# Designing an antibody Fv against a Streptococcus suis ArpU family regulator

The starting design was an antibody Fv modelled against a mostly helical surface of an ArpU family transcriptional regulator from Streptococcus suis.

Target sequence, possibly a single domain: MIVAELDTKKTIEKAESTLEKYKMWRNIANDFQEQKITQQYTFEPRQSVSKPNQQVEKLALNHVEAVNELEAIEYSVSHILQPELRLILIFKYLKPYPTPREEIMKKIGYEETRYHELLNLALISFAEIYRRGALLVEKRSLGGV

Starting design: VH: QVQLQQSGADLVRPGASVKLSCTASGFLNGYNEIHWVKQRPEQGLEWIGRIEVGDGDTKYAPKFQDKATLTADTSSNTAYLQLSSLTSEDTAVYYCGRNAFLQSWGQGTTLTVSS VL: DIVMTQSQKLMSTSVGDRVSITCKASQIVIESVAWYQQKPGQSPKPLIYLEELHSTGVPDRFTGSGSGTDFTLTINNVQSDDLADYFCLQYNKAPLTFGAGTKLELK

Structure prediction before any mutation:
Amino acid sequence: MIVAELDTKKTIEKAESTLEKYKMWRNIANDFQEQKITQQYTFEPRQSVSKPNQQVEKLALNHVEAVNELEAIEYSVSHILQPELRLILIFKYLKPYPTPREEIMKKIGYEETRYHELLNLALISFAEIYRRGALLVEKRSLGGV
Amino acid sequence: QVQLQQSGADLVRPGASVKLSCTASGFLNGYNEIHWVKQRPEQGLEWIGRIEVGDGDTKYAPKFQDKATLTADTSSNTAYLQLSSLTSEDTAVYYCGRNAFLQSWGQGTTLTVSS
Amino acid sequence: DIVMTQSQKLMSTSVGDRVSITCKASQIVIESVAWYQQKPGQSPKPLIYLEELHSTGVPDRFTGSGSGTDFTLTINNVQSDDLADYFCLQYNKAPLTFGAGTKLELK
């Protein structure tokens, strides 16, 4: 089996970009579910049906995208086999409040000096699973193509 | 929105087998990991196992390893729970739940095992 | 197997109160605890996962906390609609295991 050489730096950057949006997706998913369902039935229906209907349709599509992305991220993180790599991503990207790196490393049982090494491994592991490897970036051939 | 639709209530005799279904609708991202949970009124919730619908990979609680068989049909996004050698202890409501964090649940299927 | 123990089977409260429901794990569980609400004849409704994250549509008055072996679901400003059974779940290791539940009722 021949495995293409991975552009590790670009792959990590894409994984970071994806995971940094996790909280945004959660907010969108929660806001639509909690807020719009309750309030849309309190407006006078006749005059506003066409305008609210267009807004509700756009918000529903945005909500579907948010739920799908939330699930893709959560599925991918939960399927990282190495617990230390999974936990770094949970503490850094999924938890609502940032956990300091020294506290993260203490909880997973590793020296703080290994933080960036393990984080990079975790981001690569995430990229290998997320949407069946959609974030993996291959290096062009060694000739620059 | 993803919804989990389970098969209807069933009444069966001891010693028989039954196959319960759970179908995911609105599934858009290719991820469909289905968990099965048993609930008896005084016994609470018990995890039976889970199956990845896409490749059929399974994991069982040891208690259910000889009782339950999990299968899936990828084309219909349906997971199945087969229970064998039924006894009165298998009388319960059976739920399916989706993905590792169990954030979506089916409506439940009531199974009654009675002579 | 990891045993999840909810020591209080029944808790009485009043509308507007703050209630804390506890769950104790038989071994350390890291970022793998969820909470569910269940009313008679209904499926469990997810409330909290990863110890503190809100499931979709769950109001802010529900909060999850804890670490290690001790976990708490707190309901602030209890409303009559919150009267239900509450279960914790660990998904740190298979088999996944649930607490036996705590029933919340109105005084």

All structures and binding effects here are computed estimates that only experiments could confirm. H: and L: mark the binder's heavy and light chains, target residues have no prefix, and numbering is sequential along each chain.

The heavy chain lay along the helix bearing N68 to H79, with H:Y31 against A72 and Y75, H:F101 against E74 and S78, and H:R98 salt-bridged to E71. The light chain covered the hydrophobic L87, I90, F91 and L94, and paired L:E31 and L:E52 with K95.

## Round 1: H:E33→V + L:S55→G

Computed binding went down, so the start remained the running best. H:E33 had hydrogen-bonded to H79, whereas nonpolar valine leaned on Y75. Glycine gave up a glancing contact between L:S55 and N30. The lost hydrogen bond is a plausible cause, though the swaps were not separated.

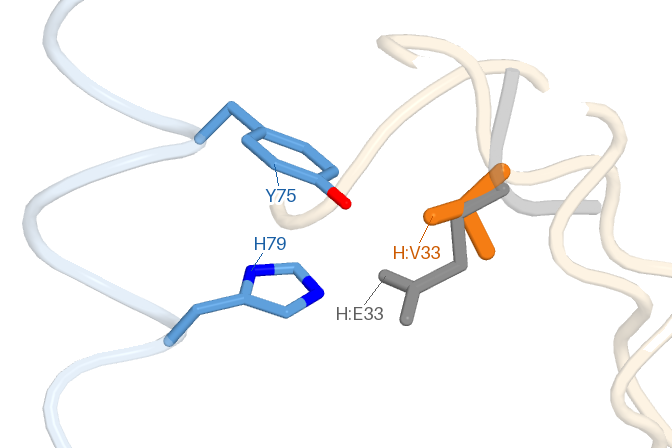
H:E33→V near Y75 and H79, with the old side chain gray, the new one orange and target residues blue. Throughout, dashed lines are the polar contacts of just the one model drawn; a bond that most other predictions lack is treated as absent in the text.

## Round 2: L:I30→Y

This swap was computed to be favorable and entered the running best. Isoleucine had touched only L87, while tyrosine also reached P83 and E84, suggesting that the larger ring covered this helix better. Elsewhere, H:F27 met V64 and H:N29 engaged N68 and E71, although L:E31 lost its salt bridge to K95.

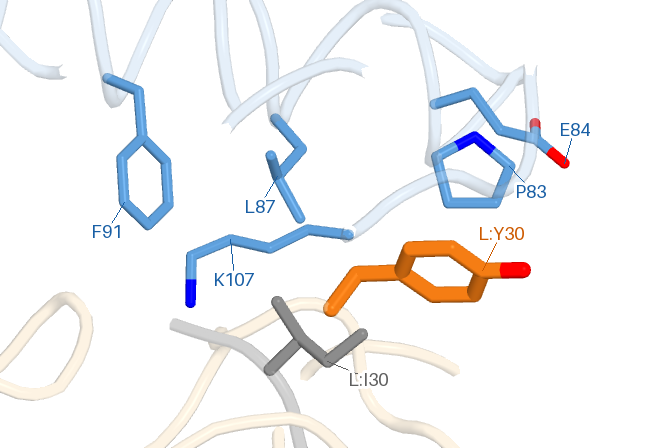
L:I30→Y among P83, E84, L87, F91 and K107.

## Round 3: H:E33→D + L:N92→P

The modelled interaction got weaker, and both swaps were dropped. The shorter aspartate kept the H79 hydrogen bond and touched Y75. Proline rested against R86 without the hydrogen bond L:N92 had made. Heavy-chain bonds to E71 and the R131 backbone also disappeared, so either swap could have been responsible.

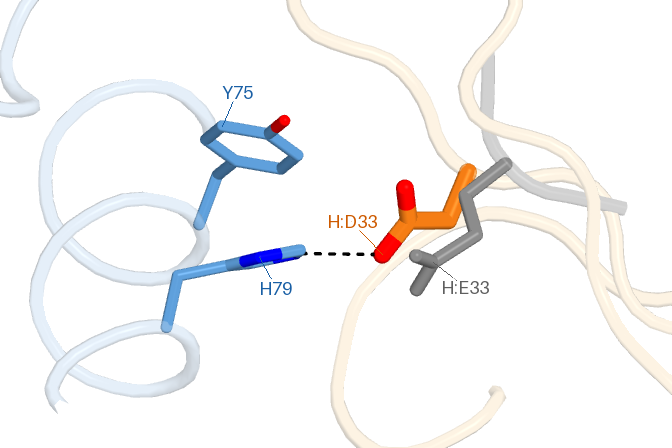
H:E33→D beside Y75 and H79.

## Round 4: H:N29→S + L:E31→Q

The pair was computed to be unfavorable and was discarded. Serine preserved the contacts with N68 and E71 and added a backbone hydrogen bond to N68. Glutamine stayed against L87 and F91, while L:Y30 lost touch with E84. Removing a negative charge near target lysines may have hurt, but the contacts offer no clear explanation.

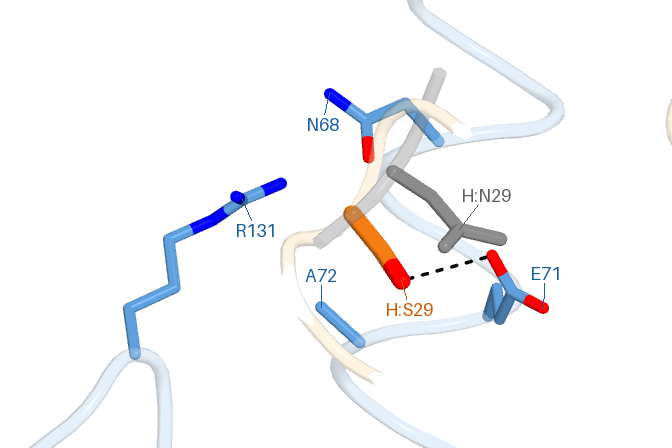
H:N29→S with N68, E71, A72 and R131.

## Round 5: H:Y31→L + L:E52→R

Computed binding went down sharply, leaving the running best unchanged. Leucine still touched Y75 but lost tyrosine's contact with A72 and its hydrogen bond to the R131 backbone. Arginine replaced a salt bridge to K95 with neighboring positive charges. Both changes probably carried a cost, even though L:E31 paired with K95 again.

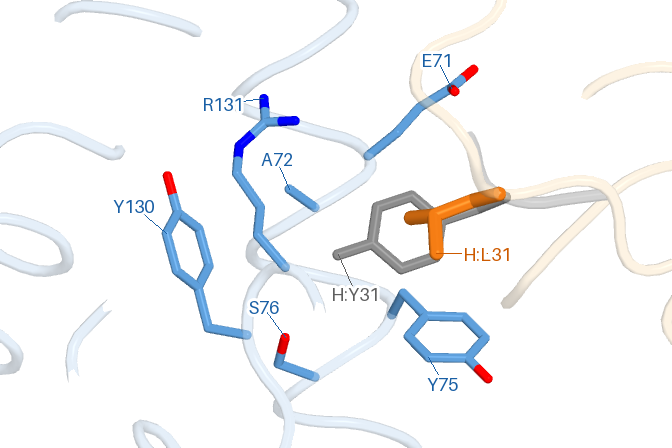
H:Y31→L amid E71, A72, Y75, S76, Y130 and R131.

## Round 6: H:L28→P

Computed binding was about the same, and leucine stayed. In the running best H:L28 had no lasting target contact, and proline's new contact with N68 apparently added little.

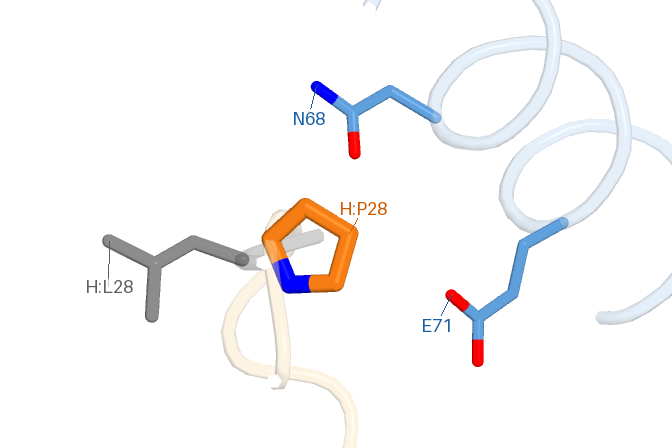
H:L28→P near N68 and E71.

## Round 7: H:L28→V + L:Y49→S

These swaps weakened the modelled interaction and were not kept. The framework residue L:Y49 had hydrogen-bonded to Y22, R26 and E74, and serine reached none of them. Valine met N68 and E71, but the pose shifted and H:N29 moved toward A72 and R131. Losing the tyrosine's network seems the likelier cause.

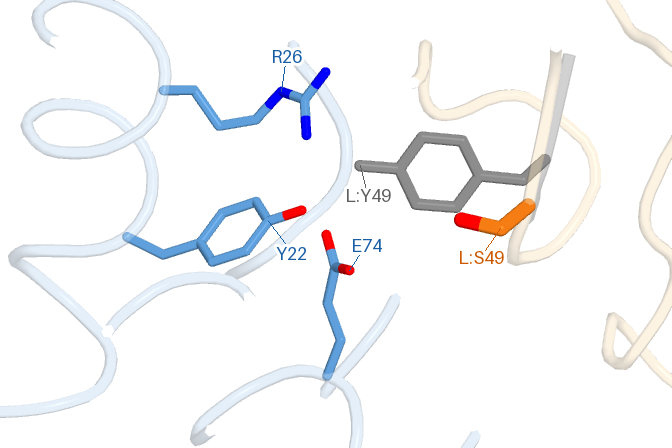
L:Y49→S with Y22, R26 and E74.

## Round 8: L:Y30→K

Lysine was computed to be strongly unfavorable, so tyrosine remained. Contact shrank from P83, E84 and L87 to L87 alone, and L:N92 lost its hydrogen bond to R86. No salt bridge formed with E84. A flexible, charged chain appears to be a poor substitute for a broad ring on this partly hydrophobic patch.

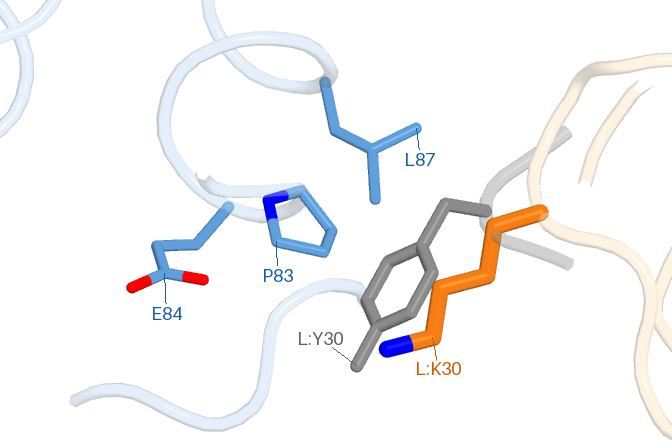
L:Y30→K beside P83, E84 and L87.

## Round 9: L:E52→D

The modelled interaction hardly changed, and glutamate was retained. Both acids lay against K95 and formed a salt bridge with it, suggesting that charge mattered more here than length.

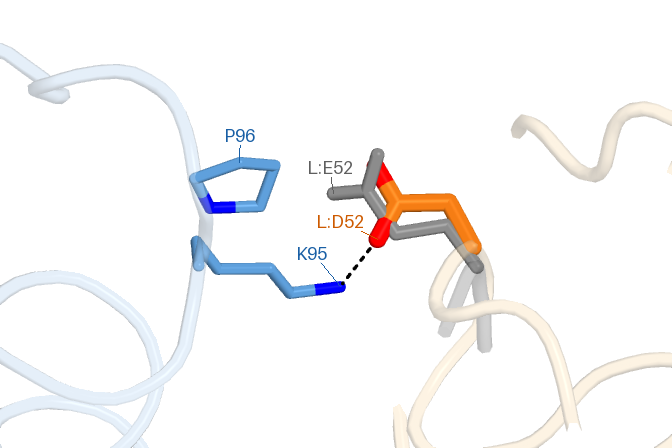
L:E52→D near K95 and P96.

## Round 10: H:N29→Y + L:Y49→T

Computed binding fell steeply, and the pair was dropped. The bulky H:Y29 left N68 and E71 for R131, while threonine lost all of L:Y49's contacts. The pose shifted, separating H:Y31 from A72 and H:F101 from E74. As in round 7, removing L:Y49 coincided with a shift, which suggests an anchoring role without isolating it.

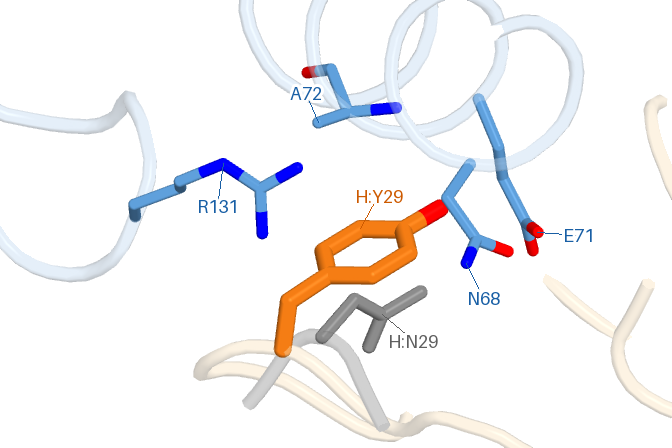
H:N29→Y with N68, E71, A72 and R131, the old binder laid onto the new pose.

## Round 11: H:N29→S + L:Y91→S

The modelled interaction got stronger, and both swaps joined L:Y30 in the running best. H:S29 again kept the E71 hydrogen bond and added a backbone bond to N68. Neither L:Y91 nor L:S91 held a target contact, but L:S67 gained a hydrogen bond to K107 and L:N92 a backbone bond to R86. Removing the ring may have let the light chain settle closer. Since H:N29→S also appeared in the unfavorable round 4, the accompanying swap evidently mattered.

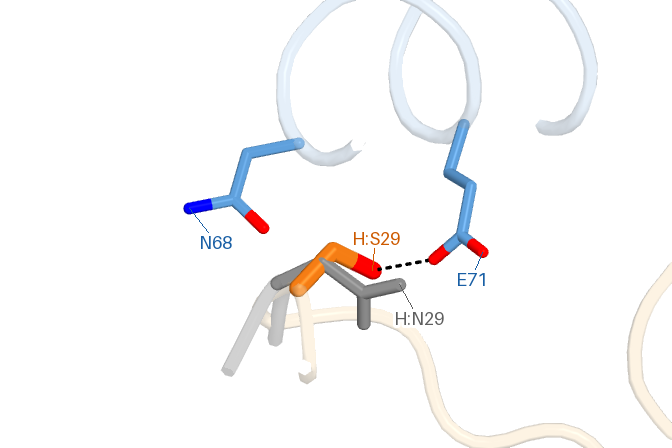
H:N29→S beside N68 and E71.

## Round 12: L:L53→I

This swap was computed to be roughly neutral and was not adopted. Isoleucine kept the R26 contact and exchanged P96 for L94, apparently an even trade between similar hydrophobic side chains.

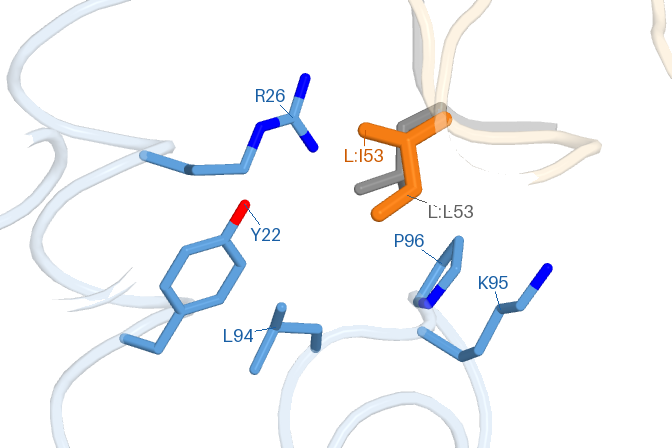
L:L53→I among Y22, R26, L94, K95 and P96.

## Round 13: H:G54→N

Computed binding stayed about level, and glycine remained. Neither residue made lasting contact with the target, which probably explains the tolerance.

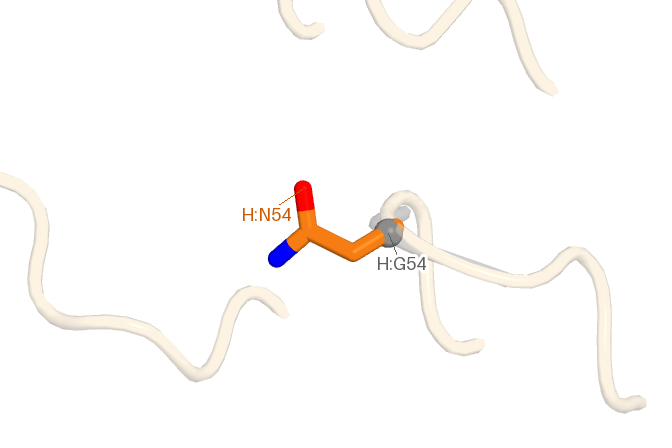
H:G54→N, with no target residue close enough to draw.

## Round 14: H:N99→G

There was little change in the modelled interaction, so the running best stood. Both residues only grazed E71. Nearby, new contacts from H:G30 and H:Y31 to the R131–R132 loop may have offset those lost with H63, V64 and N68.

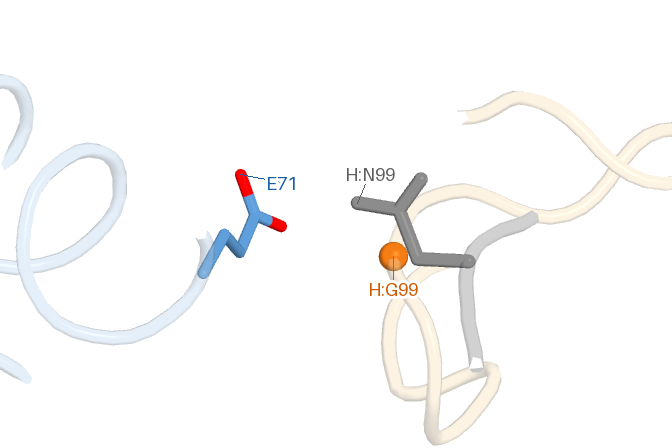
H:N99→G near E71.

## Round 15: H:F101→I + L:H54→R

The pair was computed to be highly unfavorable and was discarded. H:F101 had rested against E74 and S78, and L:H54 had made a backbone hydrogen bond to R26. The variant could not be placed reliably, so its contacts are unknown. Lost ring packing and repulsion from R26 are only possibilities.

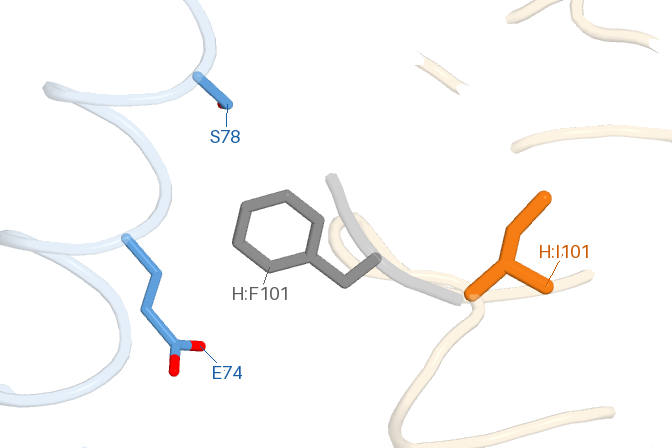
H:F101→I with E74 and S78, the variant laid onto the earlier design's pose.

## Round 16: H:S29→P + L:L53→Y

The modelled interaction got much weaker, and neither swap was kept. Proline, lacking both a hydroxyl and a backbone NH, lost the hydrogen bonds to N68 and E71. Tyrosine retained R26 and P96, reached Y22 and bonded to the L94 and K95 backbones. However, H:F101 left S78 and L:E31 lost a salt bridge to K107. Proline's losses may have dominated, or the larger ring may have disturbed the fit.

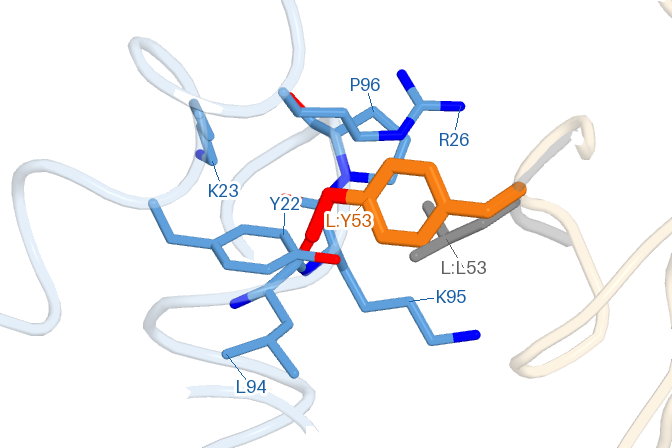
L:L53→Y among Y22, K23, R26, L94, K95 and P96.

## Final design: H:N29→S + L:I30→Y + L:Y91→S

The round 11 design was the overall best, with a confidently modelled interface and much stronger computed binding than the start.

Final sequence: VH: QVQLQQSGADLVRPGASVKLSCTASGFLSGYNEIHWVKQRPEQGLEWIGRIEVGDGDTKYAPKFQDKATLTADTSSNTAYLQLSSLTSEDTAVYYCGRNAFLQSWGQGTTLTVSS VL: DIVMTQSQKLMSTSVGDRVSITCKASQIVYESVAWYQQKPGQSPKPLIYLEELHSTGVPDRFTGSGSGTDFTLTINNVQSDDLADYFCLQSNKAPLTFGAGTKLELK

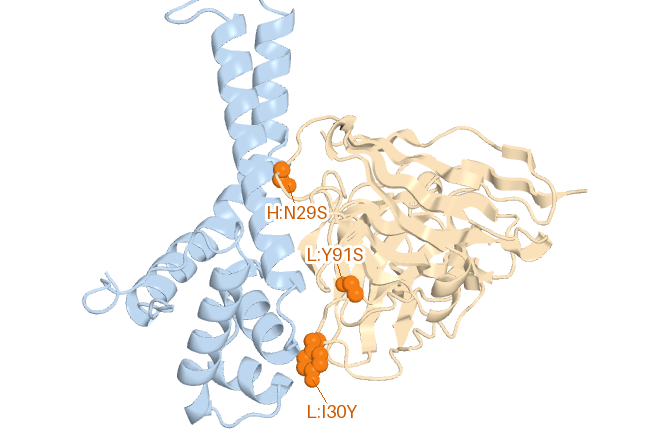
The final complex, with the target pale blue, the binder pale orange and side chains that differ from the start as orange spheres.

## What this target wants from a binder

The predictions most directly favored a broad aromatic side chain, L:Y30, over isoleucine or lysine against P83 and L87. They also favored the small H:S29 and L:S91 as a pair, with H:S29 hydrogen-bonding to N68 and E71.

Paired swaps gave less direct support for keeping the rings of H:Y31, H:F101 and L:Y49, polar partners for H79 and R86, and an acid at L:E52 facing K95, where aspartate did about as well. Salt bridges from H:R98 to E71, L:E51 to K95 and L:E31 to K107 also supported the modelled interface.

The predictions disfavored lysine in place of L:Y30, along with combinations that put arginine beside K95, shrank the interface rings, or replaced hydrogen-bonding residues with proline. Extra contacts at one position did not reliably raise computed binding.